# Minibinder design against metallopeptidase MepB

The target was metallopeptidase MepB from Actinomycetes.

Target sequence: MRFRSFEQYAAAKDLNCHVAPEEQNSDYQSGIVEISEATWHIRTARTTPTKKGAFVAFWTRNDAGETVPFSPHNVRGGLLVFVEQDEHRGVFTFTAPHLERLGITSGSAAGKRGFRVYPSWCTGLNPQAAATQRAQAPAFSFY

Starting binder sequence: GEEEDKKFKALAKLFKKYGVTLSRDAFKEFLSGDDDITFSKPVSAKEAELFLEIKDEVDKILDAQ

Predicted structure:
């Protein structure tokens, strides 16, 4: 299933939403969905073999075809990042202002094209990763 | 160093498998990254796309020993 994480989340939340595929970041179940009156990007982060947390790609193309971070103007309402590790399932609901505070969208910061997320079940983090986890925590919930 | 050259050669071989030529500048950017990917310096779109899409294979090479 192309949007397996979102579909599980939508079933758990009793949402009836259609996902439009996003061409970029296809290995991360990328799409756009309207929930109530807000439009969200969706991604599923991937577990990588040597690092804690999960990695997600989140980039777009400029008019020249180059990969660039999203800006506050094109990030829509924000980004849902799904994480599934073992039996745990969680979602980060990053609003556009939260993405800016995290330095993910381009604006006062340069922005990022990929980043790690640290669900609440991740432990034993180094100080930098633990600080990132705390900054992400307001967006985090199980589903 | 010699260890970095081994990592460059391994990563370049992986990228070539996917039809992308890895530059030394892109490799240095990828190697210097911590947990997040800013791409603050220019790398080619093909290099950036591939790095981001196969991050699990890339991490195995860059984080080896």
């Amino acid at each position: 299933m192309r949007f397996r994480s979102f579909e599980q989340y939508a079933a758990a939340k009793d949402l009836n939403c259609h996902v439009a595929p996003e061409e970029q970041n296809s290995d991360y179940q990328s799409g756009i969905v309207e929930i109530s009156e807000a439009t969200w990007h969706i991604r599923t982060a991937r577990t990588t073999p040597t690092k804690k947390g999960a990695f997600v790609a989140f980039w777009t193309r400029n008019d020249a075809g180059e990969t660039v971070p999203f800006s506050p103007h094109n990030v829509r309402g924000g980004l849902l990042v799904f994480v599934e590790q073992d039996e745990h399932r969680g979602v980060f609901t990053f609003t556009a202002p939260h993405l800016e505070r995290l330095g993910i969208t381009s604006g006062s910061a340069a922005g990022k094209r990929g980043f790690r997320v640290y669900p609440s079940w991740c432990t034993g983090l180094n100080p930098q990763a633990a600080a990132t986890q705390r900054a992400q925590a307001p967006a985090f919930s199980f589903y | 160093g010699e260890e970095e050259d081994k990592k460059f050669k391994a990563l370049a071989k992986l990228f070539k498998k996917y039809g992308v030529t890895l530059s030394r500048d892109a490799f240095k950017e990828f190697l210097s990254g911590d947990d997040d990917i800013t791409f603050s310096k220019p790398v080619s779109a093909k290099e950036a796309e591939l790095f981001l899409e196969i991050k699990d294979e890339v991490d195995k090479i860059l984080d080896a020993q």

All structures were computed rather than measured, as was every verdict on whether an edit strengthened, weakened or preserved binding.

## The end of helix 3 and the binder loop

The first variant carried D63E, near the end of the binder's third helix, where Asp63 had rested against the target's Thr50 and hydrogen-bonded to it. The edit was predicted to be harmful, and the starting sequence remained the working design. The variant could not be placed reliably on the target, so there were no contacts to explain why a longer acid fared worse in this background.

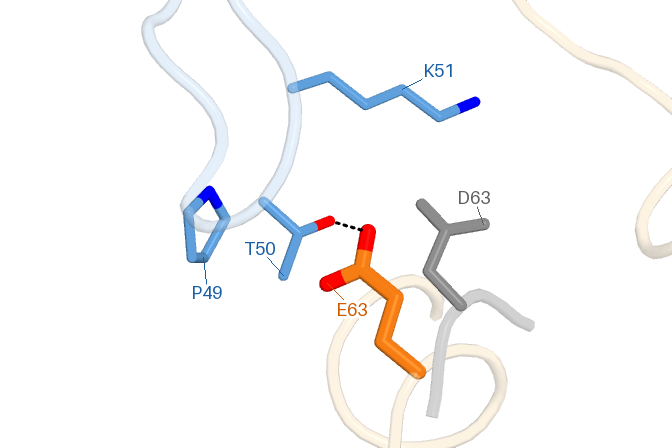
D63E beside target Pro49, Thr50 and Lys51, with the old side chain in gray, the new one in orange and the target's residues in blue. Only one of the repeated predictions is pictured each time, with dashes for its possible hydrogen bonds; the text goes by what most predictions agree on, which may be fewer bonds.

D35Y/D36Y/F39A altered the binder loop. Asp35 had touched target Arg116 and Tyr118, and Phe39 had met target Arg113. Asp36 had formed a salt bridge with target Lys112, with further contacts to Phe115 and the Arg116 backbone. Predicted affinity fell, and the edits were dropped. No dependable pose emerged. Removing two acids from a basic surface may have been costly, but that could not be separated from the loss of the phenylalanine ring.

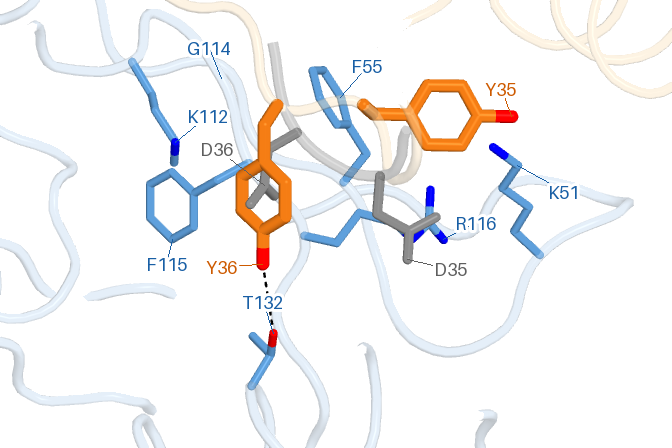
D35Y and D36Y among target residues including Lys112, Phe115 and Arg116.

I37K/E49K introduced two lysines. Binder Ile37 had lain against target Phe55 and paired its backbone with target Arg113 and Gly114, while Glu49 in helix 3 had touched target Trp59 and formed a salt bridge with Arg61. The modelled interaction got weaker, and neither edit was kept. The binding geometry was again uncertain, though repulsion between the lysines and the target's arginines was a plausible cause.

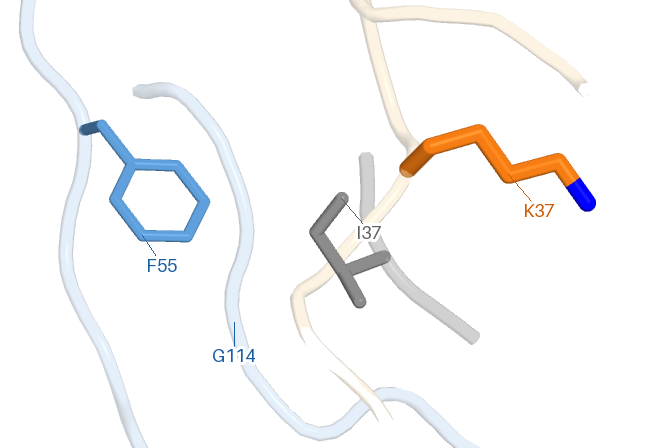
I37K next to target Phe55 and Gly114.

## The target's Thr48–Lys51 loop and Phe55

D5E/D59E lengthened two binder acids. Asp5 in helix 1 had no lasting contact with the target, whereas Asp59 in helix 3 had a hydrogen bond to target Thr48 and a salt bridge with Arg116. Predicted affinity rose, and this variant became the working design. Glu59 kept both partners and settled against the target loop, adding hydrogen bonds to the Thr50 side chain and the backbone of Thr50 and Lys51. The extra methylene probably brought the carboxylate within reach of these donors. Glu5 stayed out of the interface, making D59E the likelier cause, although it was not tested alone.

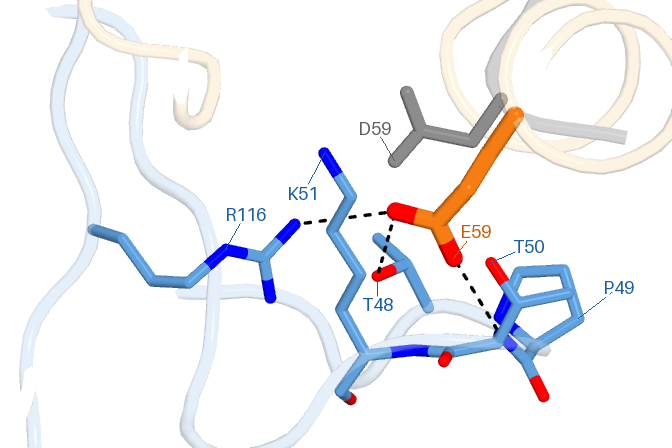
D59E with target Thr48, Thr50, Lys51 and Arg116.

Next came D34N/A45S/K55I. Binder Asp34 had only grazed target Lys51, Arg116 and Tyr118, and Ala45 had hardly reached target Thr67 and Arg113. Lys55 had leaned on the target's Phe55, with its charge close to Arg116. The combination was predicted to be helpful and was carried forward. Asn34 hydrogen-bonded to target Gln128 and, through its own backbone, to Lys51. Ser45 bonded to target Thr67, and Ile55 fitted against target Thr48 and Phe55. Isoleucine plausibly preserved a nonpolar contact while removing a repulsion, but the new hydrogen bonds could have mattered as much.

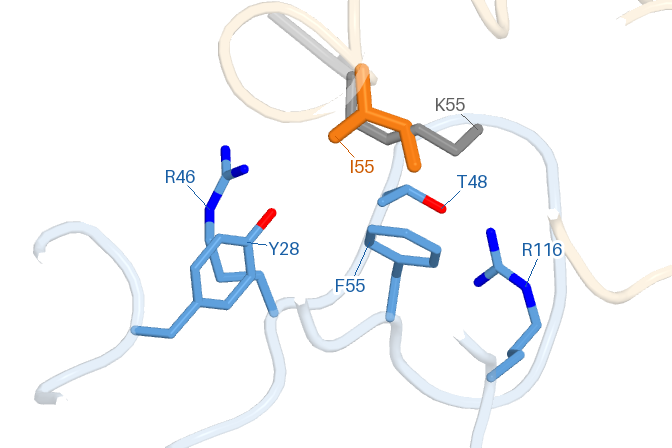
K55I near target Thr48, Phe55 and Arg116.

## Around target Arg113 and Trp59

D35G/I37V/E49N shortened three binder side chains. In the working design, Asp35 had only skimmed the target, Ile37 had touched target Phe55, and Glu49 had contacted target Trp59 and Thr67 while pairing with Arg61. The modelled interaction got stronger, and all three edits were kept. Val37 touched target Phe55 and Arg113 and made backbone hydrogen bonds with Arg113 and Gly114. Asn49 gave up the salt bridge and bonded to target Arg113, while Ser45 lost its hold on Thr67. Gly35 made little contact, but its flexibility, together with the smaller valine, may have let the loop lie more closely along the target backbone.

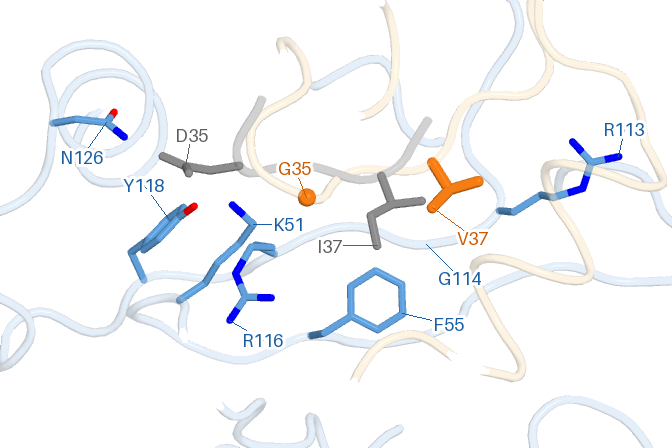
I37V and D35G with target Phe55, Arg113, Gly114 and Arg116.

L11I/N49E changed binder Leu11, away from the interface in helix 1, and Asn49, which had bonded to target Arg113. Predicted affinity fell, so the working design stood. Ile11 made no contact, while Glu49 regained the salt bridge with target Arg61 and bonded to Thr67. Elsewhere, contacts with target Asn126, Val68 and Lys51 were lost. The salt bridge apparently did not make up for these changes, perhaps because an ion pair must repay the cost of taking both charges partly out of water.

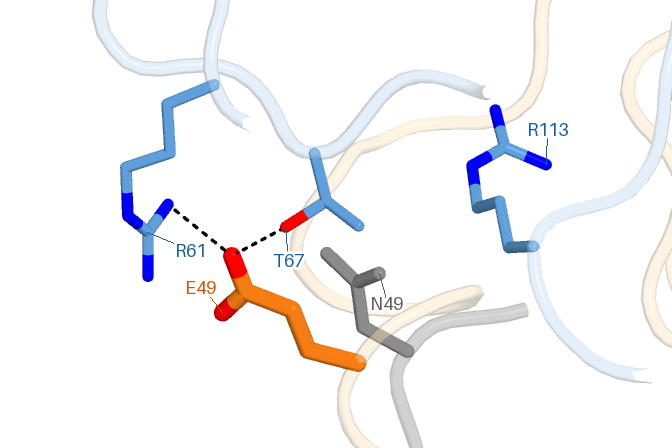
N49E with target Arg61, Thr67 and Arg113.

F39L/A48Q/L52W edited three binder residues that had all touched target Arg113. Phe39 had also covered target Thr67 to Pro69, Gly111 and Lys112, and Leu52 had rested on target Phe55. The set was predicted to be very harmful and was discarded. Trp52 reached target Phe55, Trp59, Arg113 and Gly114, and Gln48 stayed on Arg113, but the binder shifted. Leu39 was left almost out of contact, and the loop lost contacts with target Phe115, Asn126 and Gln128. Added bulk on helix 3 may have levered the binder out of position just as the loop lost its aromatic ring.

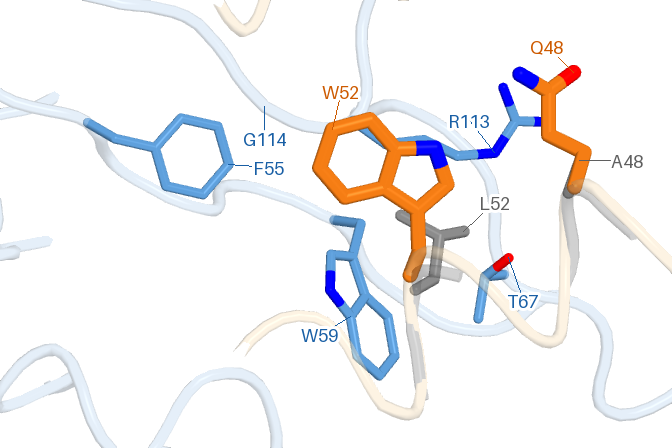
L52W and A48Q near target Phe55, Trp59 and Arg113, with the old binder laid onto the new pose.

## The helix 3 tip at target Thr50

D63E was then tried on the current working design, in which Asp63 had a hydrogen bond to target Thr50 and a salt bridge with Lys51. This time predicted affinity rose, and the edit was adopted. Glu63 merely rested against target Thr50, so its own contacts did not explain the gain. Farther away, the backbone of binder Ser32 bonded to target Gln128 and Thr38 met target Lys112, while some other loop contacts lapsed. The same edit had been unfavorable in the starting sequence, so its effect depended on the edits made since, possibly on Glu59 one helical turn away.

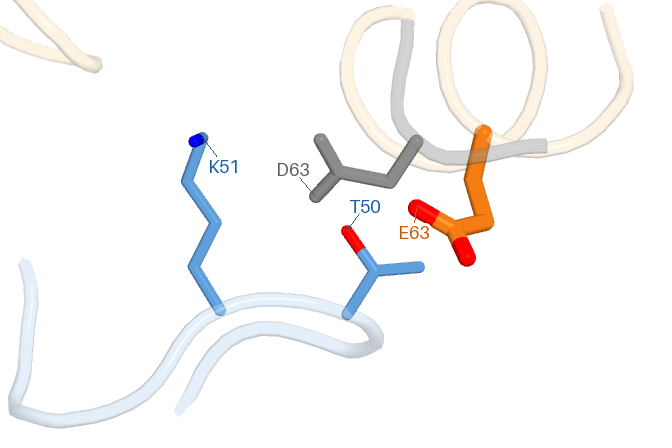
D63E beside target Thr50 and Lys51.

## The middle of helix 3 and helix 2

In L31I/N49E/L52I, binder Leu31 of helix 2 had no regular partner, Asn49 had by now been bonding to target Thr67, and Leu52 had sat against target Phe55, Trp59 and Arg113. The modelled interaction got weaker, and the variant was set aside. Ile31 remained out of contact and Glu49 paired with target Arg61, but Ile52 did not reach Trp59. Isoleucine branches nearer the backbone than leucine, which may have made it a poorer fit for this patch.

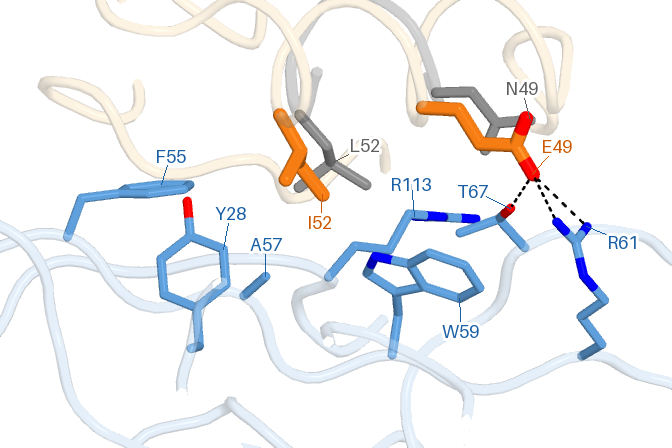
L52I and N49E with target Phe55, Trp59, Arg61 and Thr67.

S32K/N49E/L52I combined the same two helix 3 edits with one at binder Ser32, whose backbone had bonded to target Gln128. It was predicted to be harmful and was not retained. Lys32 found no stable partner. Glu49 touched target Trp59 and Thr67 as well as Arg61, and Ile52 exchanged target Trp59 for Tyr28. These new contacts seemingly failed to replace those given up.

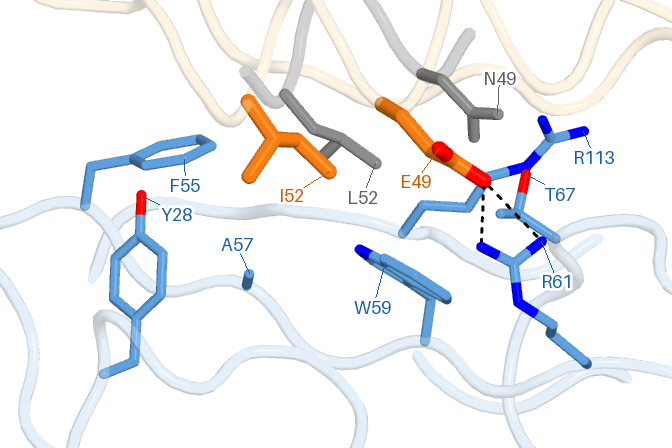
L52I and N49E with target Tyr28, Trp59, Arg61 and Thr67.

N49E/L52I/K60R joined that pair to an edit at binder Lys60, which had lain against target Pro49. Predicted affinity fell again, leaving the working design unchanged. Arg60 kept the Pro49 contact, Glu49 paired with target Arg61, and Ile52 once more missed Trp59. The bond from binder Ser32 to target Gln128 also disappeared. The repeated losses cast suspicion on the shared N49E/L52I pair without showing which member mattered more.

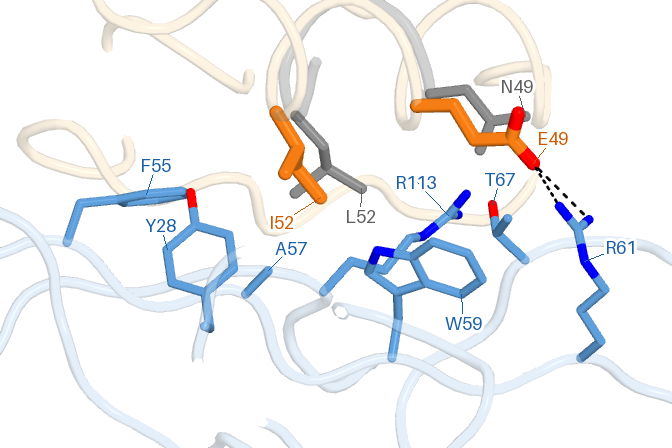
L52I and N49E with target Phe55, Trp59, Arg61 and Arg113.

## The flanks at target Pro49 and Gln128

K60R was next made alone, replacing only the binder lysine that had touched target Pro49. The modelled interaction got much weaker, and Lys60 was retained. The binder moved, leaving Arg60 off Pro49 and near the like charge of target Arg116. Repulsion may have contributed, but arginine had stayed on Pro49 in the previous variant, so the displacement appeared to depend on the surrounding sequence.

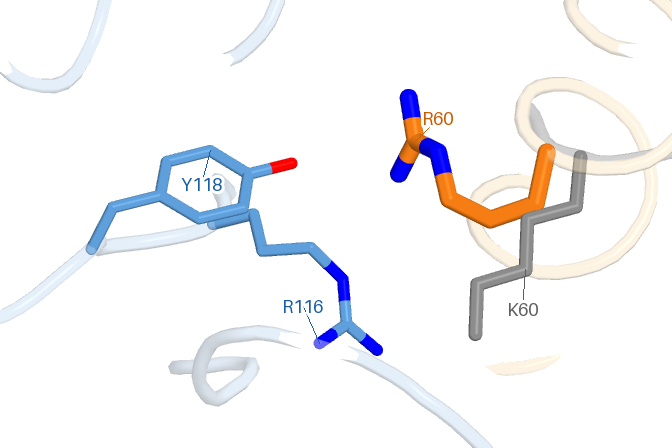
K60R near target Arg116 and Tyr118, with the old binder laid onto the new pose.

A12S/S32K changed binder Ala12, outside the interface in helix 1, and Ser32, the partner of target Gln128. Predicted affinity fell sharply, and both edits were dropped. Neither new residue held a contact with the target, and binder Leu52 lost target Trp59. A disturbance of the binder's fold or seating was possible, but the contacts did not explain the size of the fall.

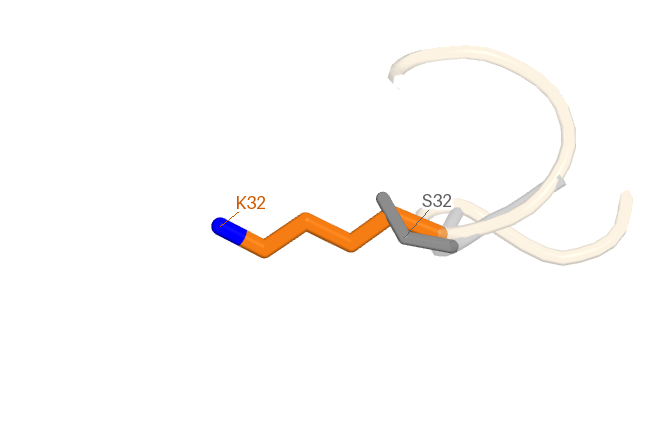
S32K with the old binder laid onto the new pose and no target residue close enough to be drawn.

A12S/N49E/K60R recombined edits at the noncontacting Ala12, at Asn49 beside target Thr67, and at Lys60 beside target Pro49. The combination was predicted to be harmful and was not taken forward. Ser12 stayed clear of the target, Arg60 remained on Pro49, and Glu49 again paired with target Arg61. Every return to Glu49 had thus lost ground despite that salt bridge, although always in the company of other edits.

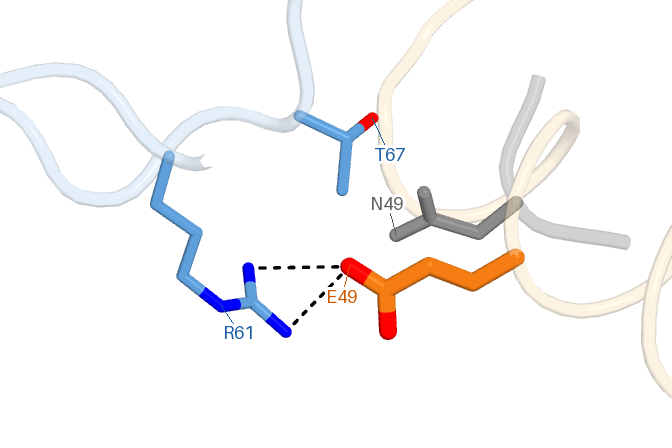
N49E with target Arg61 and Thr67.

## Target Arg46 and Arg113

F39D/L52I/D56Y edited the binder loop and helix 3. Phe39 had by this stage only brushed target Ala110, Gly111 and Arg113, and Leu52 had contacted target Phe55, Trp59 and Arg113. Asp56 had formed a salt bridge with target Arg46 and touched Pro49. The modelled interaction got weaker, and the working design stayed as it was. Asp39 gained a salt bridge with target Arg113 and a backbone bond with Gly111. Tyr56 spread over target Arg46, Thr48 and Pro49, hydrogen-bonding to Arg46 and the Thr47 backbone, while Ile52 lacked Trp59. Losing the Arg46 charge pair and the leucine's fit may have outweighed the broader contact.

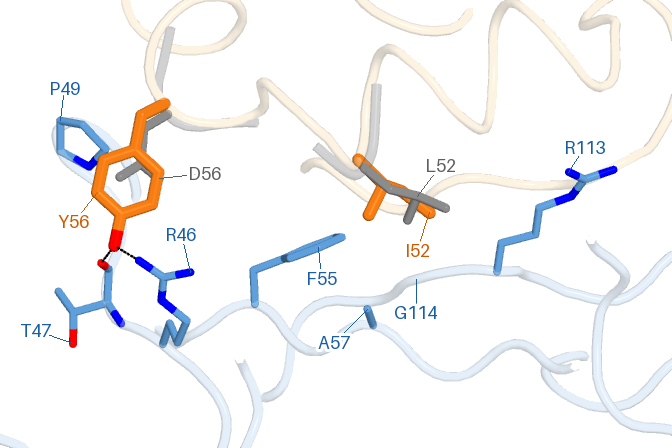
L52I and D56Y with target Arg46, Thr47, Pro49, Phe55 and Arg113.

## The whole interface

The best design overall carried D5E/D34N/D35G/I37V/A45S/E49N/K55I/D59E/D63E. It was predicted to bind far better than the starting design, and its interface was modelled with confidence.

Final binder sequence: GEEEEKKFKALAKLFKKYGVTLSRDAFKEFLSGNGDVTFSKPVSSKEANLFLEIIDEVEKILEAQ

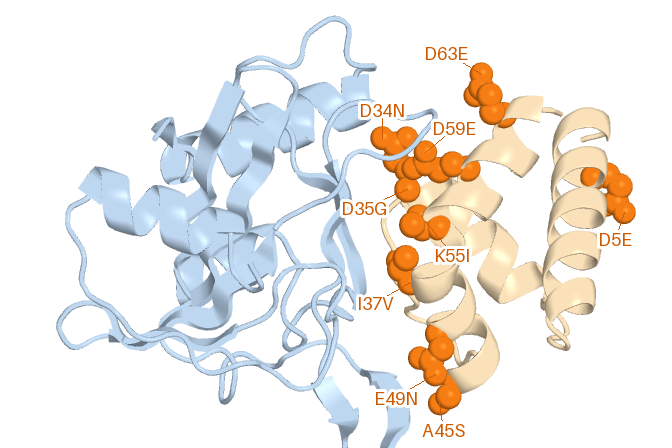
The final complex, with the target in pale blue, the binder in pale orange and the side chains that differ from the start as orange spheres.

Along helix 3, the predictions favored acids facing the target's basic and hydrogen-bonding groups. Binder Glu59 was long enough to engage the target's Thr48–Lys51 loop together with Arg116, and Asp56 paired with target Arg46. Glu63, on target Thr50, helped only in the edited background. Beside these acids, medium-sized aliphatic residues suited the target's aromatic patch, with Ile55 on Phe55 and Leu52 spanning Phe55, Trp59 and Arg113. The favored helix also had a small Ala48, a neutral, polar Asn49, and Lys60 against target Pro49.

In the binder loop, the predictions favored a flexible Gly35, an acidic Asp36 facing target Lys112, and a compact Val37 whose backbone paired with target Arg113 and Gly114. The small polar Ser32 and Asn34 lay against target Gln128.

The predictions went against arginine at binder position 60. They also went against combinations that placed lysine at 32, 37 or 49, added bulk at 35 and 36 or at 48 and 52, put isoleucine at 52 or tyrosine at 56, or returned glutamate to 49, though none of those edits was tested alone. An added salt bridge or a wider contact patch was not by itself a reliable sign of higher predicted affinity.